Engineer: The target is a ubiquitin-binding WIYLD domain protein from Medicago truncatula, possibly just one domain of it.

Target sequence: MEPSRRPLKKGGSRMDAALDAMTALGFDKKVVHQTVNKLLKVYGSNEGWVFIEDGDYRLLIDQLLEAQQQDQEQIP

Starting minibinder: SEIIRLMEELLRELKKMPPSEEVNGFIRSTKSLIKHFKQGEEPKMVTRFIIEFGKVVGRELGRESPKIAEVAEELIRAARRELRRLNQ

The predicted pose of the binder on its target:
Amino acid sequence: MEPSRRPLKKGGSRMDAALDAMTALGFDKKVVHQTVNKLLKVYGSNEGWVFIEDGDYRLLIDQLLEAQQQDQEQIP
Amino acid sequence: SEIIRLMEELLRELKKMPPSEEVNGFIRSTKSLIKHFKQGEEPKMVTRFIIEFGKVVGRELGRESPKIAEVAEELIRAARRELRRLNQ
């Protein structure tokens, strides 16, 4: 905890915010991290965060729910 | 593909808008989504991205361009139909 550093310039920690929000919903941290990285690659830049964050992470949640279902049905 | 044609129409309408960082970002996104949709990698993820992208673009620019509102709505519908097919 850094009580002396009230003015934070950590806008780049958007991943941490997404991880906190999704783990609070019960999603696995590593899967969330991988999913966000894939979404950013599809978008082609960090500007994709606007769409990932829109609607309380609706895109991310829908993608995570689907990935969870596919992992359960696709087993070697 | 209907989705590709709709995204190309959206791209054309976006280029008619006054330039801004937001509009330029939408143009870049549209081009990237077209590319990834054509590649076929992660088709459900790309299709979900297209749906959310259409909602945002329609919300942000639809009042200033009724054509963008119409194309965005058609794009969302086509992408939802594709997502249903991919889930079967």

What is the site like?

Analyst: It is mostly helical. The target's Leu39, Val42, Tyr43, Phe51 and Leu59 form a hydrophobic patch, bordered by basic Lys38 and acidic Glu47, Asp54 and Glu66. The binder faces it with helices 2 and 3. Every structure and outcome here is computed, and none is measured.

Engineer: The first variant makes R28Q, S29P and R48M in the binder. Arg28 pairs with target Glu47, Ser29 hydrogen-bonds to Tyr43, and Arg48 lies against Asp62 and Gln63 while pairing with Glu66. What happens?

Analyst: The modelled interaction stays about level, so the start remains the incumbent. Both salt bridges and the hydrogen bond go, but Pro29 still touches Tyr43 and Met48 keeps arginine's neighbors. That packing, plus a new backbone hydrogen bond from binder Met45 to Gln63, may compensate.

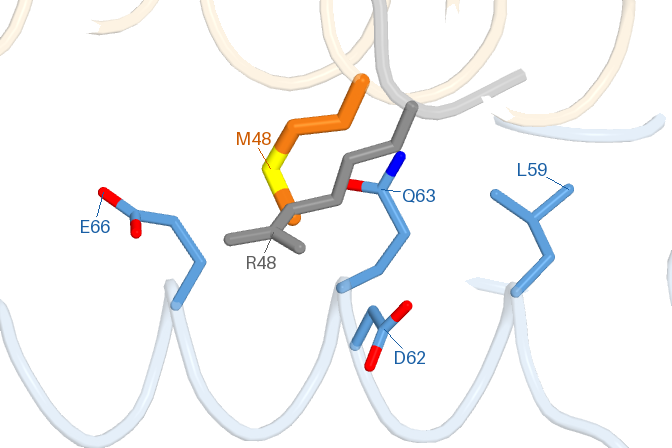
R48M beside target Asp62, Gln63 and Glu66, with old side chains gray, new ones orange and target residues blue. Dashes in these pictures mark polar contacts in a single prediction; the discussion ignores those that don't recur across predictions.

Engineer: What about S32F, M45G and R48S? Ser32 hydrogen-bonds to the backbone of target Tyr43, and Met45 sits among Lys38, Leu39, Val42 and Gln63.

Analyst: The modelled interaction gets far weaker, with no reliable placement. Shortening two helix 3 side chains probably strips away packing, and phenylalanine cannot make serine's hydrogen bond.

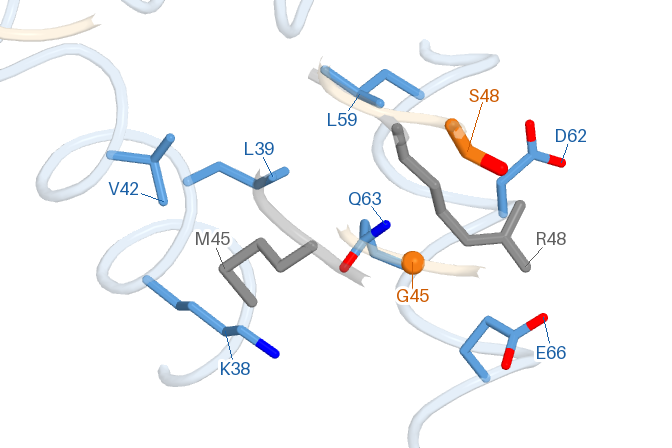
M45G and R48S near target Leu39, Val42, Gln63 and Glu66.

Engineer: Next come E42D, R48N and R59G. Those binder residues form salt bridges with target Lys38, Glu66 and Asp54, respectively.

Analyst: Predicted binding weakens sharply, leaving no trustworthy pose. Two positive charges disappear opposite acidic partners and the loop's acid is shortened, so any of the three could contribute.

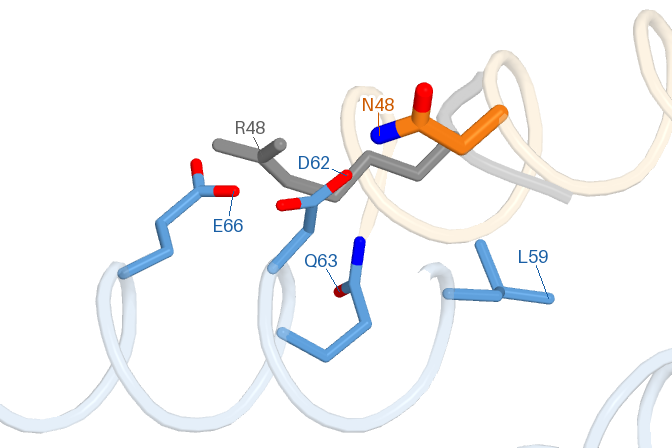
R48N with target Asp62, Gln63 and Glu66.

Engineer: And E42N with E52D? Glu42 pairs with target Lys38, while Glu52, in helix 3, touches Leu59 near the like-charged Asp54.

Analyst: The modelled interaction is much weaker and the pose uncertain. Asparagine gives up the loop's charge, while aspartate likely keeps the repulsion with less reach toward Leu59.

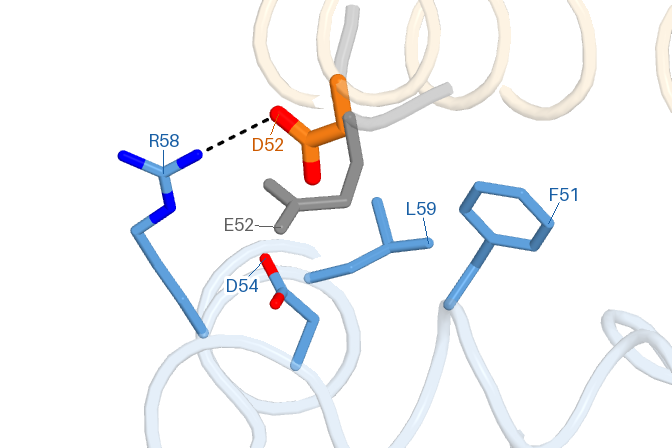
E52D near target Asp54 and Leu59.

Engineer: Consider H36M, M45D and V46M. His36 rests on target Val42 and hydrogen-bonds to its backbone, Val46 grazes it, and Met45 lies against it and Leu39.

Analyst: A large drop in predicted binding follows, without a dependable pose. Putting aspartate against hydrophobic residues is plausibly costly, as is losing histidine's hydrogen bond.

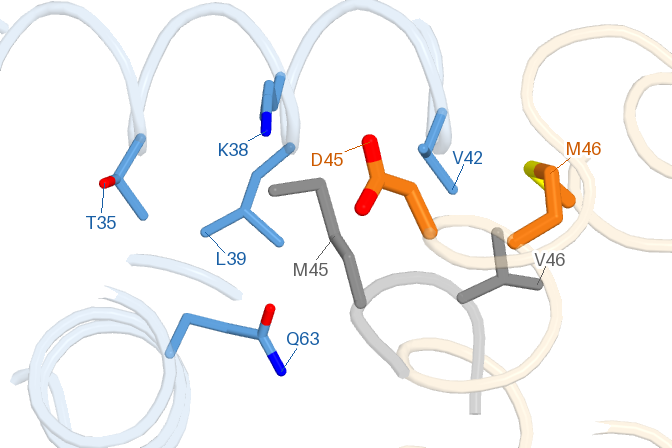
M45D and V46M near target Lys38, Leu39 and Val42.

Engineer: How about R28Y and E52R? Arg28 pairs with target Glu47, and Glu52 is the acid near Asp54.

Analyst: The modelled interaction gets stronger, and this becomes the incumbent. Tyr28 rests against target Gly44 and hydrogen-bonds to its backbone. Arg52 forms a salt bridge with Asp54 and lies along Phe51, Arg58 and Leu59. Turning repulsion into attraction is a likely reason, though tyrosine may share the credit.

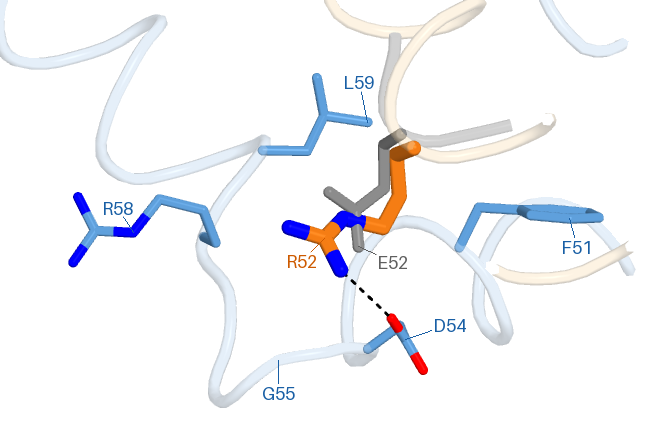
E52R among target Phe51, Asp54, Arg58 and Leu59.

Engineer: From there, take F26Y, Y28W and S32Q in helix 2. Phe26 touches target Phe51, Tyr28 meets Gly44, and Ser32 hydrogen-bonds to the backbone of Val42 and Tyr43.

Analyst: The binder is predicted to hold far more weakly, in no settled position. All three side chains grow, and glutamine may be too long for serine's close approach to the backbone.

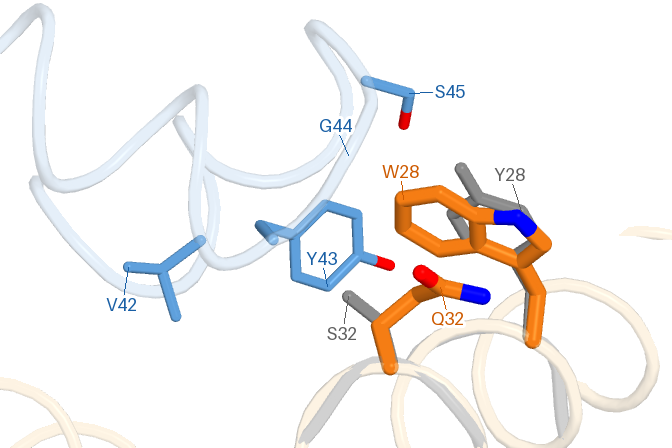
Y28W and S32Q overlaid on the earlier pose, near target Val42, Tyr43 and Gly44.

Engineer: What do Y28N, L33Y and F49Y do? Tyr28 contacts target Gly44, Leu33 skims Val42, and Phe49 sits among Leu39, Val42, Tyr43, Phe51 and Leu59.

Analyst: They make the modelled interaction far weaker and the placement unreliable. Tyr49 would push a hydroxyl into the hydrophobic patch, and Tyr33 could add crowding beside it.

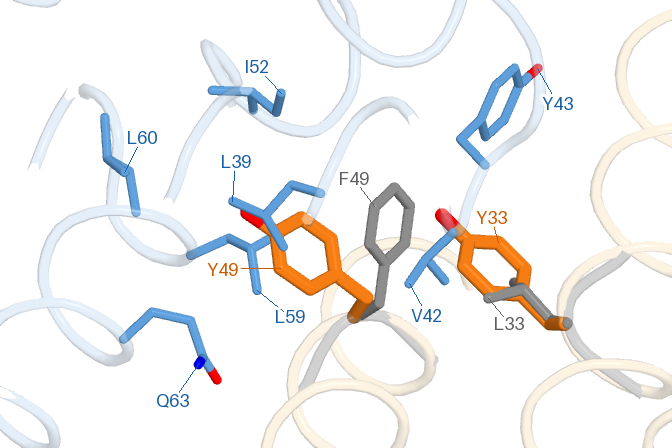
F49Y and L33Y overlaid on the earlier pose, near target Leu39, Tyr43 and Leu59.

Engineer: Now K44T and M45T. Binder Lys44 pairs with target Glu66, and Met45 contacts Lys38, Leu39 and Gln63.

Analyst: Predicted binding falls steeply, and no convincing pose emerges. Threonine offers neither lysine's charge nor methionine's reach, and its branched side chain may unsettle the start of helix 3.

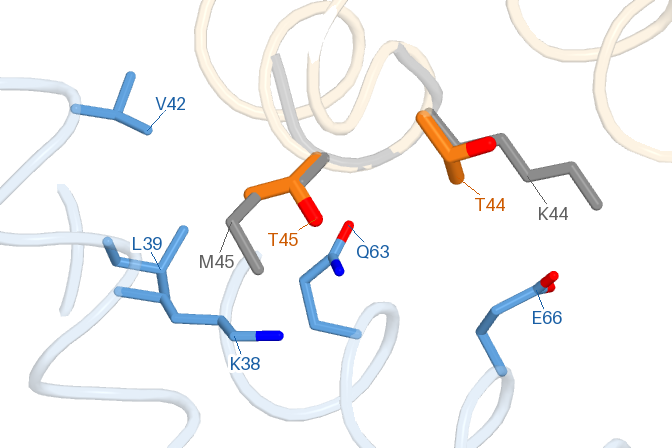
M45T and K44T overlaid on the earlier pose, near target Leu39, Gln63 and Glu66.

Engineer: Then F26K, S29E and F49L? Phe26 touches target Phe51, Ser29 hydrogen-bonds to Tyr43, and Phe49 spans the hydrophobic patch.

Analyst: The modelled interaction gets far stronger, giving a new incumbent. Lys26 has no lasting contact, Glu29 hydrogen-bonds to target Tyr43 and Ser45, and Leu49 touches just Leu39 and Val42. Binder Leu33 now meets Tyr43, Glu41 replaces Glu42 as Lys38's partner, and Tyr28 and Ser32 give up hydrogen bonds to the backbone of Gly44 and Tyr43. Less bulk may let the helices reseat, but no single change is isolated.

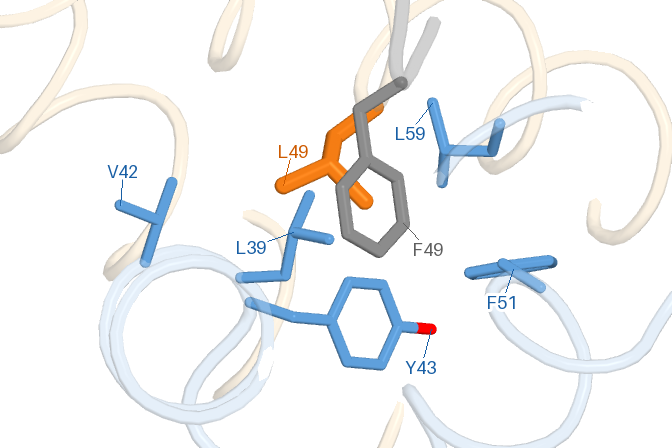
F49L with target Leu39, Val42, Tyr43, Phe51 and Leu59.

Engineer: On that design, consider E29F, H36Y and E42D. Glu29 bonds to target Tyr43 and Ser45, His36 rests on Val42, and Glu42 only brushes Lys38.

Analyst: Much weaker binding is predicted, with the pose in doubt. Phenylalanine cannot keep glutamate's hydrogen bonds, and the two larger rings may crowd helix 2 away.

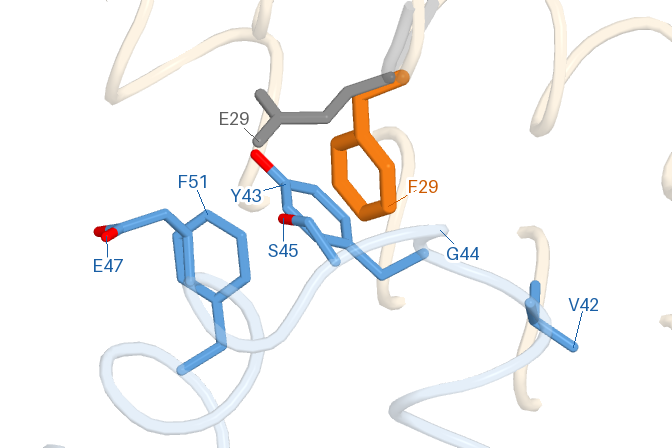
E29F overlaid on the earlier pose, near target Tyr43, Ser45 and Glu47.

Engineer: What of S32E, L33V and K44F? Ser32 hydrogen-bonds to the backbone of target Val42, Leu33 touches Tyr43, and Lys44 pairs with Glu66.

Analyst: The modelled interaction weakens greatly. Val33 still meets Tyr43, but Glu32 and Phe44 only graze the target. Binder Glu29 loses Ser45 and approaches the like-charged Glu47, while Glu41 loses Lys38. Lost polar links and new repulsion probably combine.

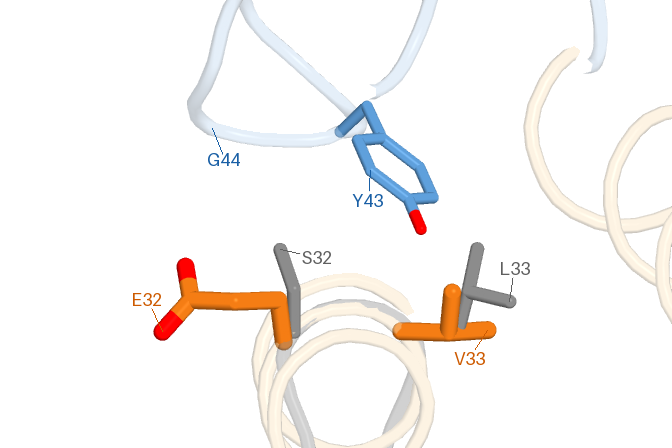
S32E and L33V by target Tyr43 and Gly44, with the old binder overlaid on the new pose.

Engineer: Next are L33F, L49E and V56F. Leu33 contacts target Tyr43, Leu49 touches Leu39 and Val42, and Val56 meets Phe51.

Analyst: No credible pose forms, and the modelled interaction is far weaker. Burying glutamate in the hydrophobic patch is a likely penalty, and the added rings may not fit.

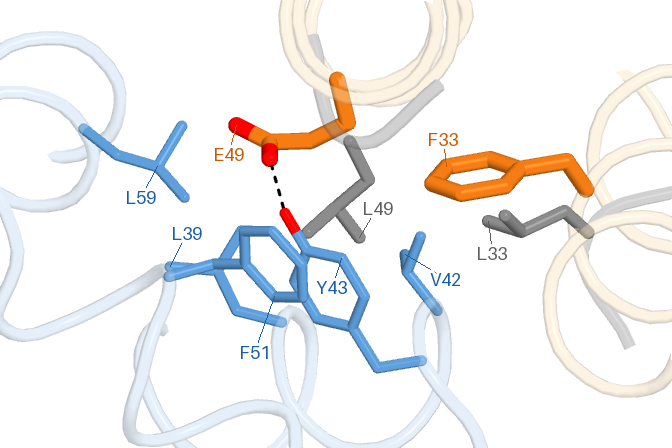
L49E and L33F near target Leu39, Val42 and Tyr43.

Engineer: And M45R with R52L? Met45 lies against target Lys38, Leu39 and Gln63, while Arg52 pairs with Asp54 and touches Phe51 and Leu59.

Analyst: The pair leaves predicted binding much weaker and the placement unresolved. Arg45 would bring positive charge next to Lys38, and Leu52 cannot form the salt bridge.

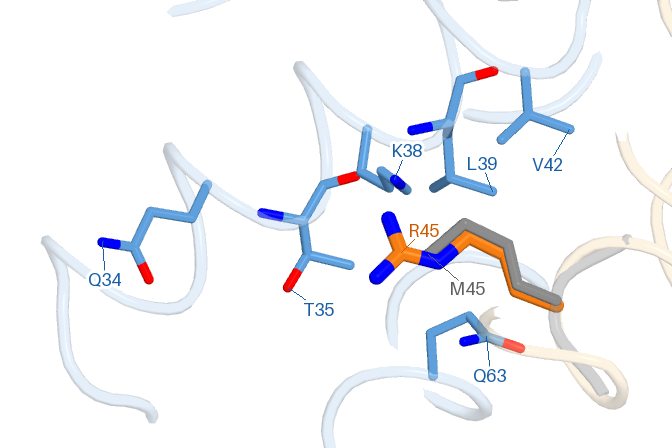
M45R overlaid on the earlier pose, near target Lys38, Leu39 and Gln63.

Engineer: Take L33I, E41A and F53Q. Binder Leu33 and Phe53 both touch target Tyr43, and Glu41 pairs with Lys38.

Analyst: The modelled interaction gets far weaker, with no firm pose. Reshaping one hydrophobic neighbor of Tyr43 and making the other polar probably loosens the fit, while alanine removes a charge pair.

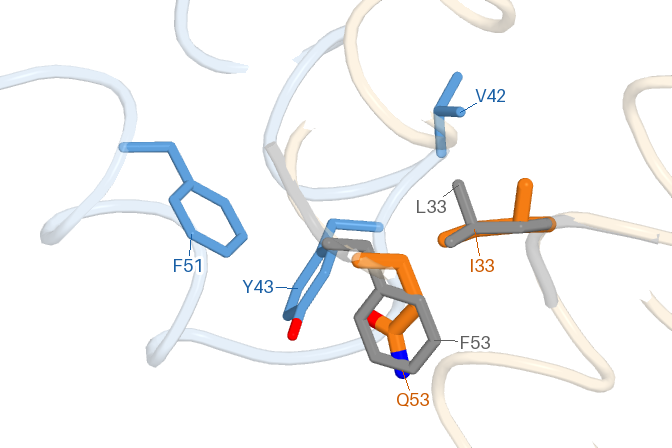
L33I and F53Q overlaid on the earlier pose, near target Tyr43 and Phe51.

Engineer: How do R48M, R52Q and N87K fare? Arg48 pairs with target Glu66 and hydrogen-bonds to Gln63, Arg52 pairs with Asp54, and Asn87, in helix 4, skims Glu66.

Analyst: The modelled interaction gets weaker. Met48 keeps only Leu59, Gln52 keeps only Phe51, and Lys87 stays marginal. R48M appeared in a neutral variant earlier, which casts suspicion on R52Q, although the surrounding design differs now.

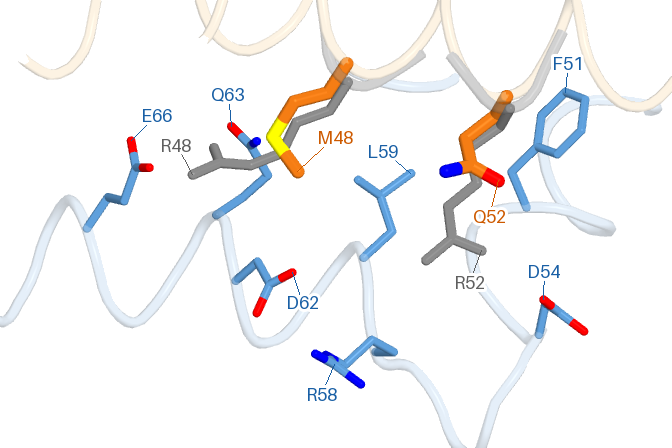
R48M and R52Q near target Phe51, Asp54, Leu59 and Glu66.

Engineer: What about L33Q and F53Y? Leu33 and Phe53 both lie against target Tyr43.

Analyst: Predicted binding becomes far weaker, and the pose is unreliable. Both changes add polar groups, suggesting that this side of Tyr43 prefers nonpolar neighbors.

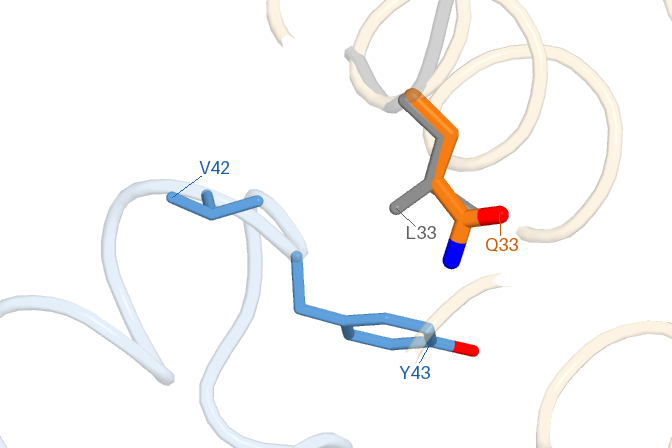
L33Q overlaid on the earlier pose, near target Val42 and Tyr43.

Engineer: Consider G25L, Y28R and L49A. Gly25 has no lasting target contact, Tyr28 rests on Gly44, and Leu49 touches Leu39 and Val42.

Analyst: This variant strengthens the modelled interaction and becomes the incumbent. Leu25 reaches target Glu47, Arg28 has no regular partner, and Ala49 meets Tyr43, hydrogen-bonding to it through the binder backbone. Glu29 trades Tyr43 and Ser45 for Phe51, and binder Glu42 regains Lys38. Alanine may make room for Tyr43, though the other changes could also help.

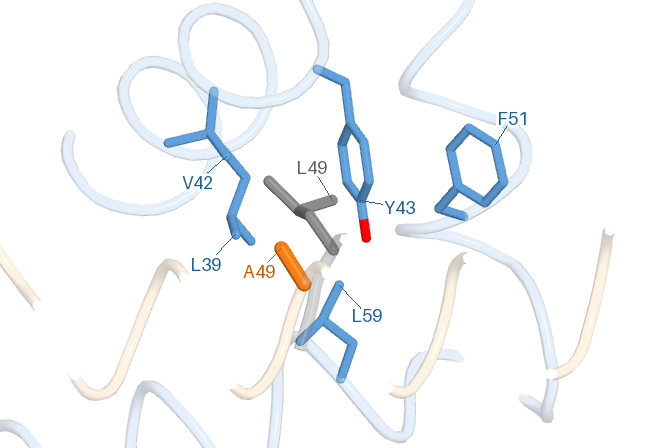
L49A with target Leu39, Val42, Tyr43, Phe51 and Leu59.

Engineer: Which design is best overall?

Analyst: That last one. It carries G25L, F26K, S29E, F49A and E52R, with Arg28 restored. Its modelled interaction is far stronger than the start's, and its interface is confidently predicted.

Final sequence: SEIIRLMEELLRELKKMPPSEEVNLKIRETKSLIKHFKQGEEPKMVTRAIIRFGKVVGRELGRESPKIAEVAEELIRAARRELRRLNQ

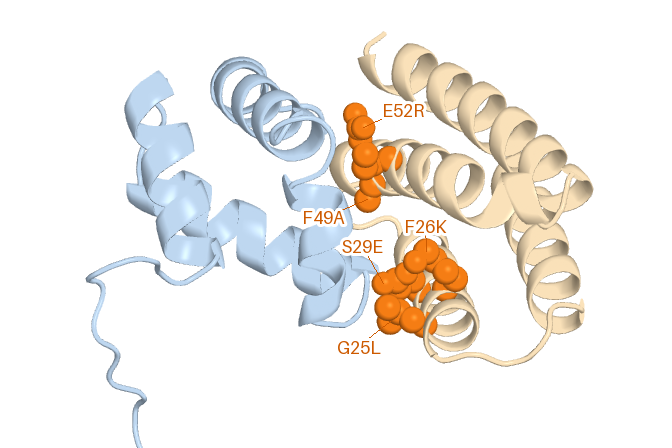
The final complex, target pale blue and binder pale orange, with side chains that differ from the start as orange spheres.

Engineer: So what does this target want from a binder?

Analyst: The predictions favor a small nonpolar side chain at binder position 49, with Leu33 and Phe53 against target Tyr43, Met45 against Leu39, and Val56 against Phe51. Along helix 2, they favor compact Ser32 bonding to the backbone of Val42, with His36 beside it and perhaps Leu25 reaching Glu47.

Around that center, they favor complementary charges: binder Arg52 and Arg59 toward target Asp54, Lys44 and Arg48 toward Glu66, and a loop glutamate toward Lys38. The Glu47 salt bridge seems dispensable.

They disfavor polar or charged side chains at binder positions 45, 49 and 53, larger ones at 32, an acid at 52, and replacing Leu33 even with close relatives. Because the changes come in groups, each of these preferences remains an inference.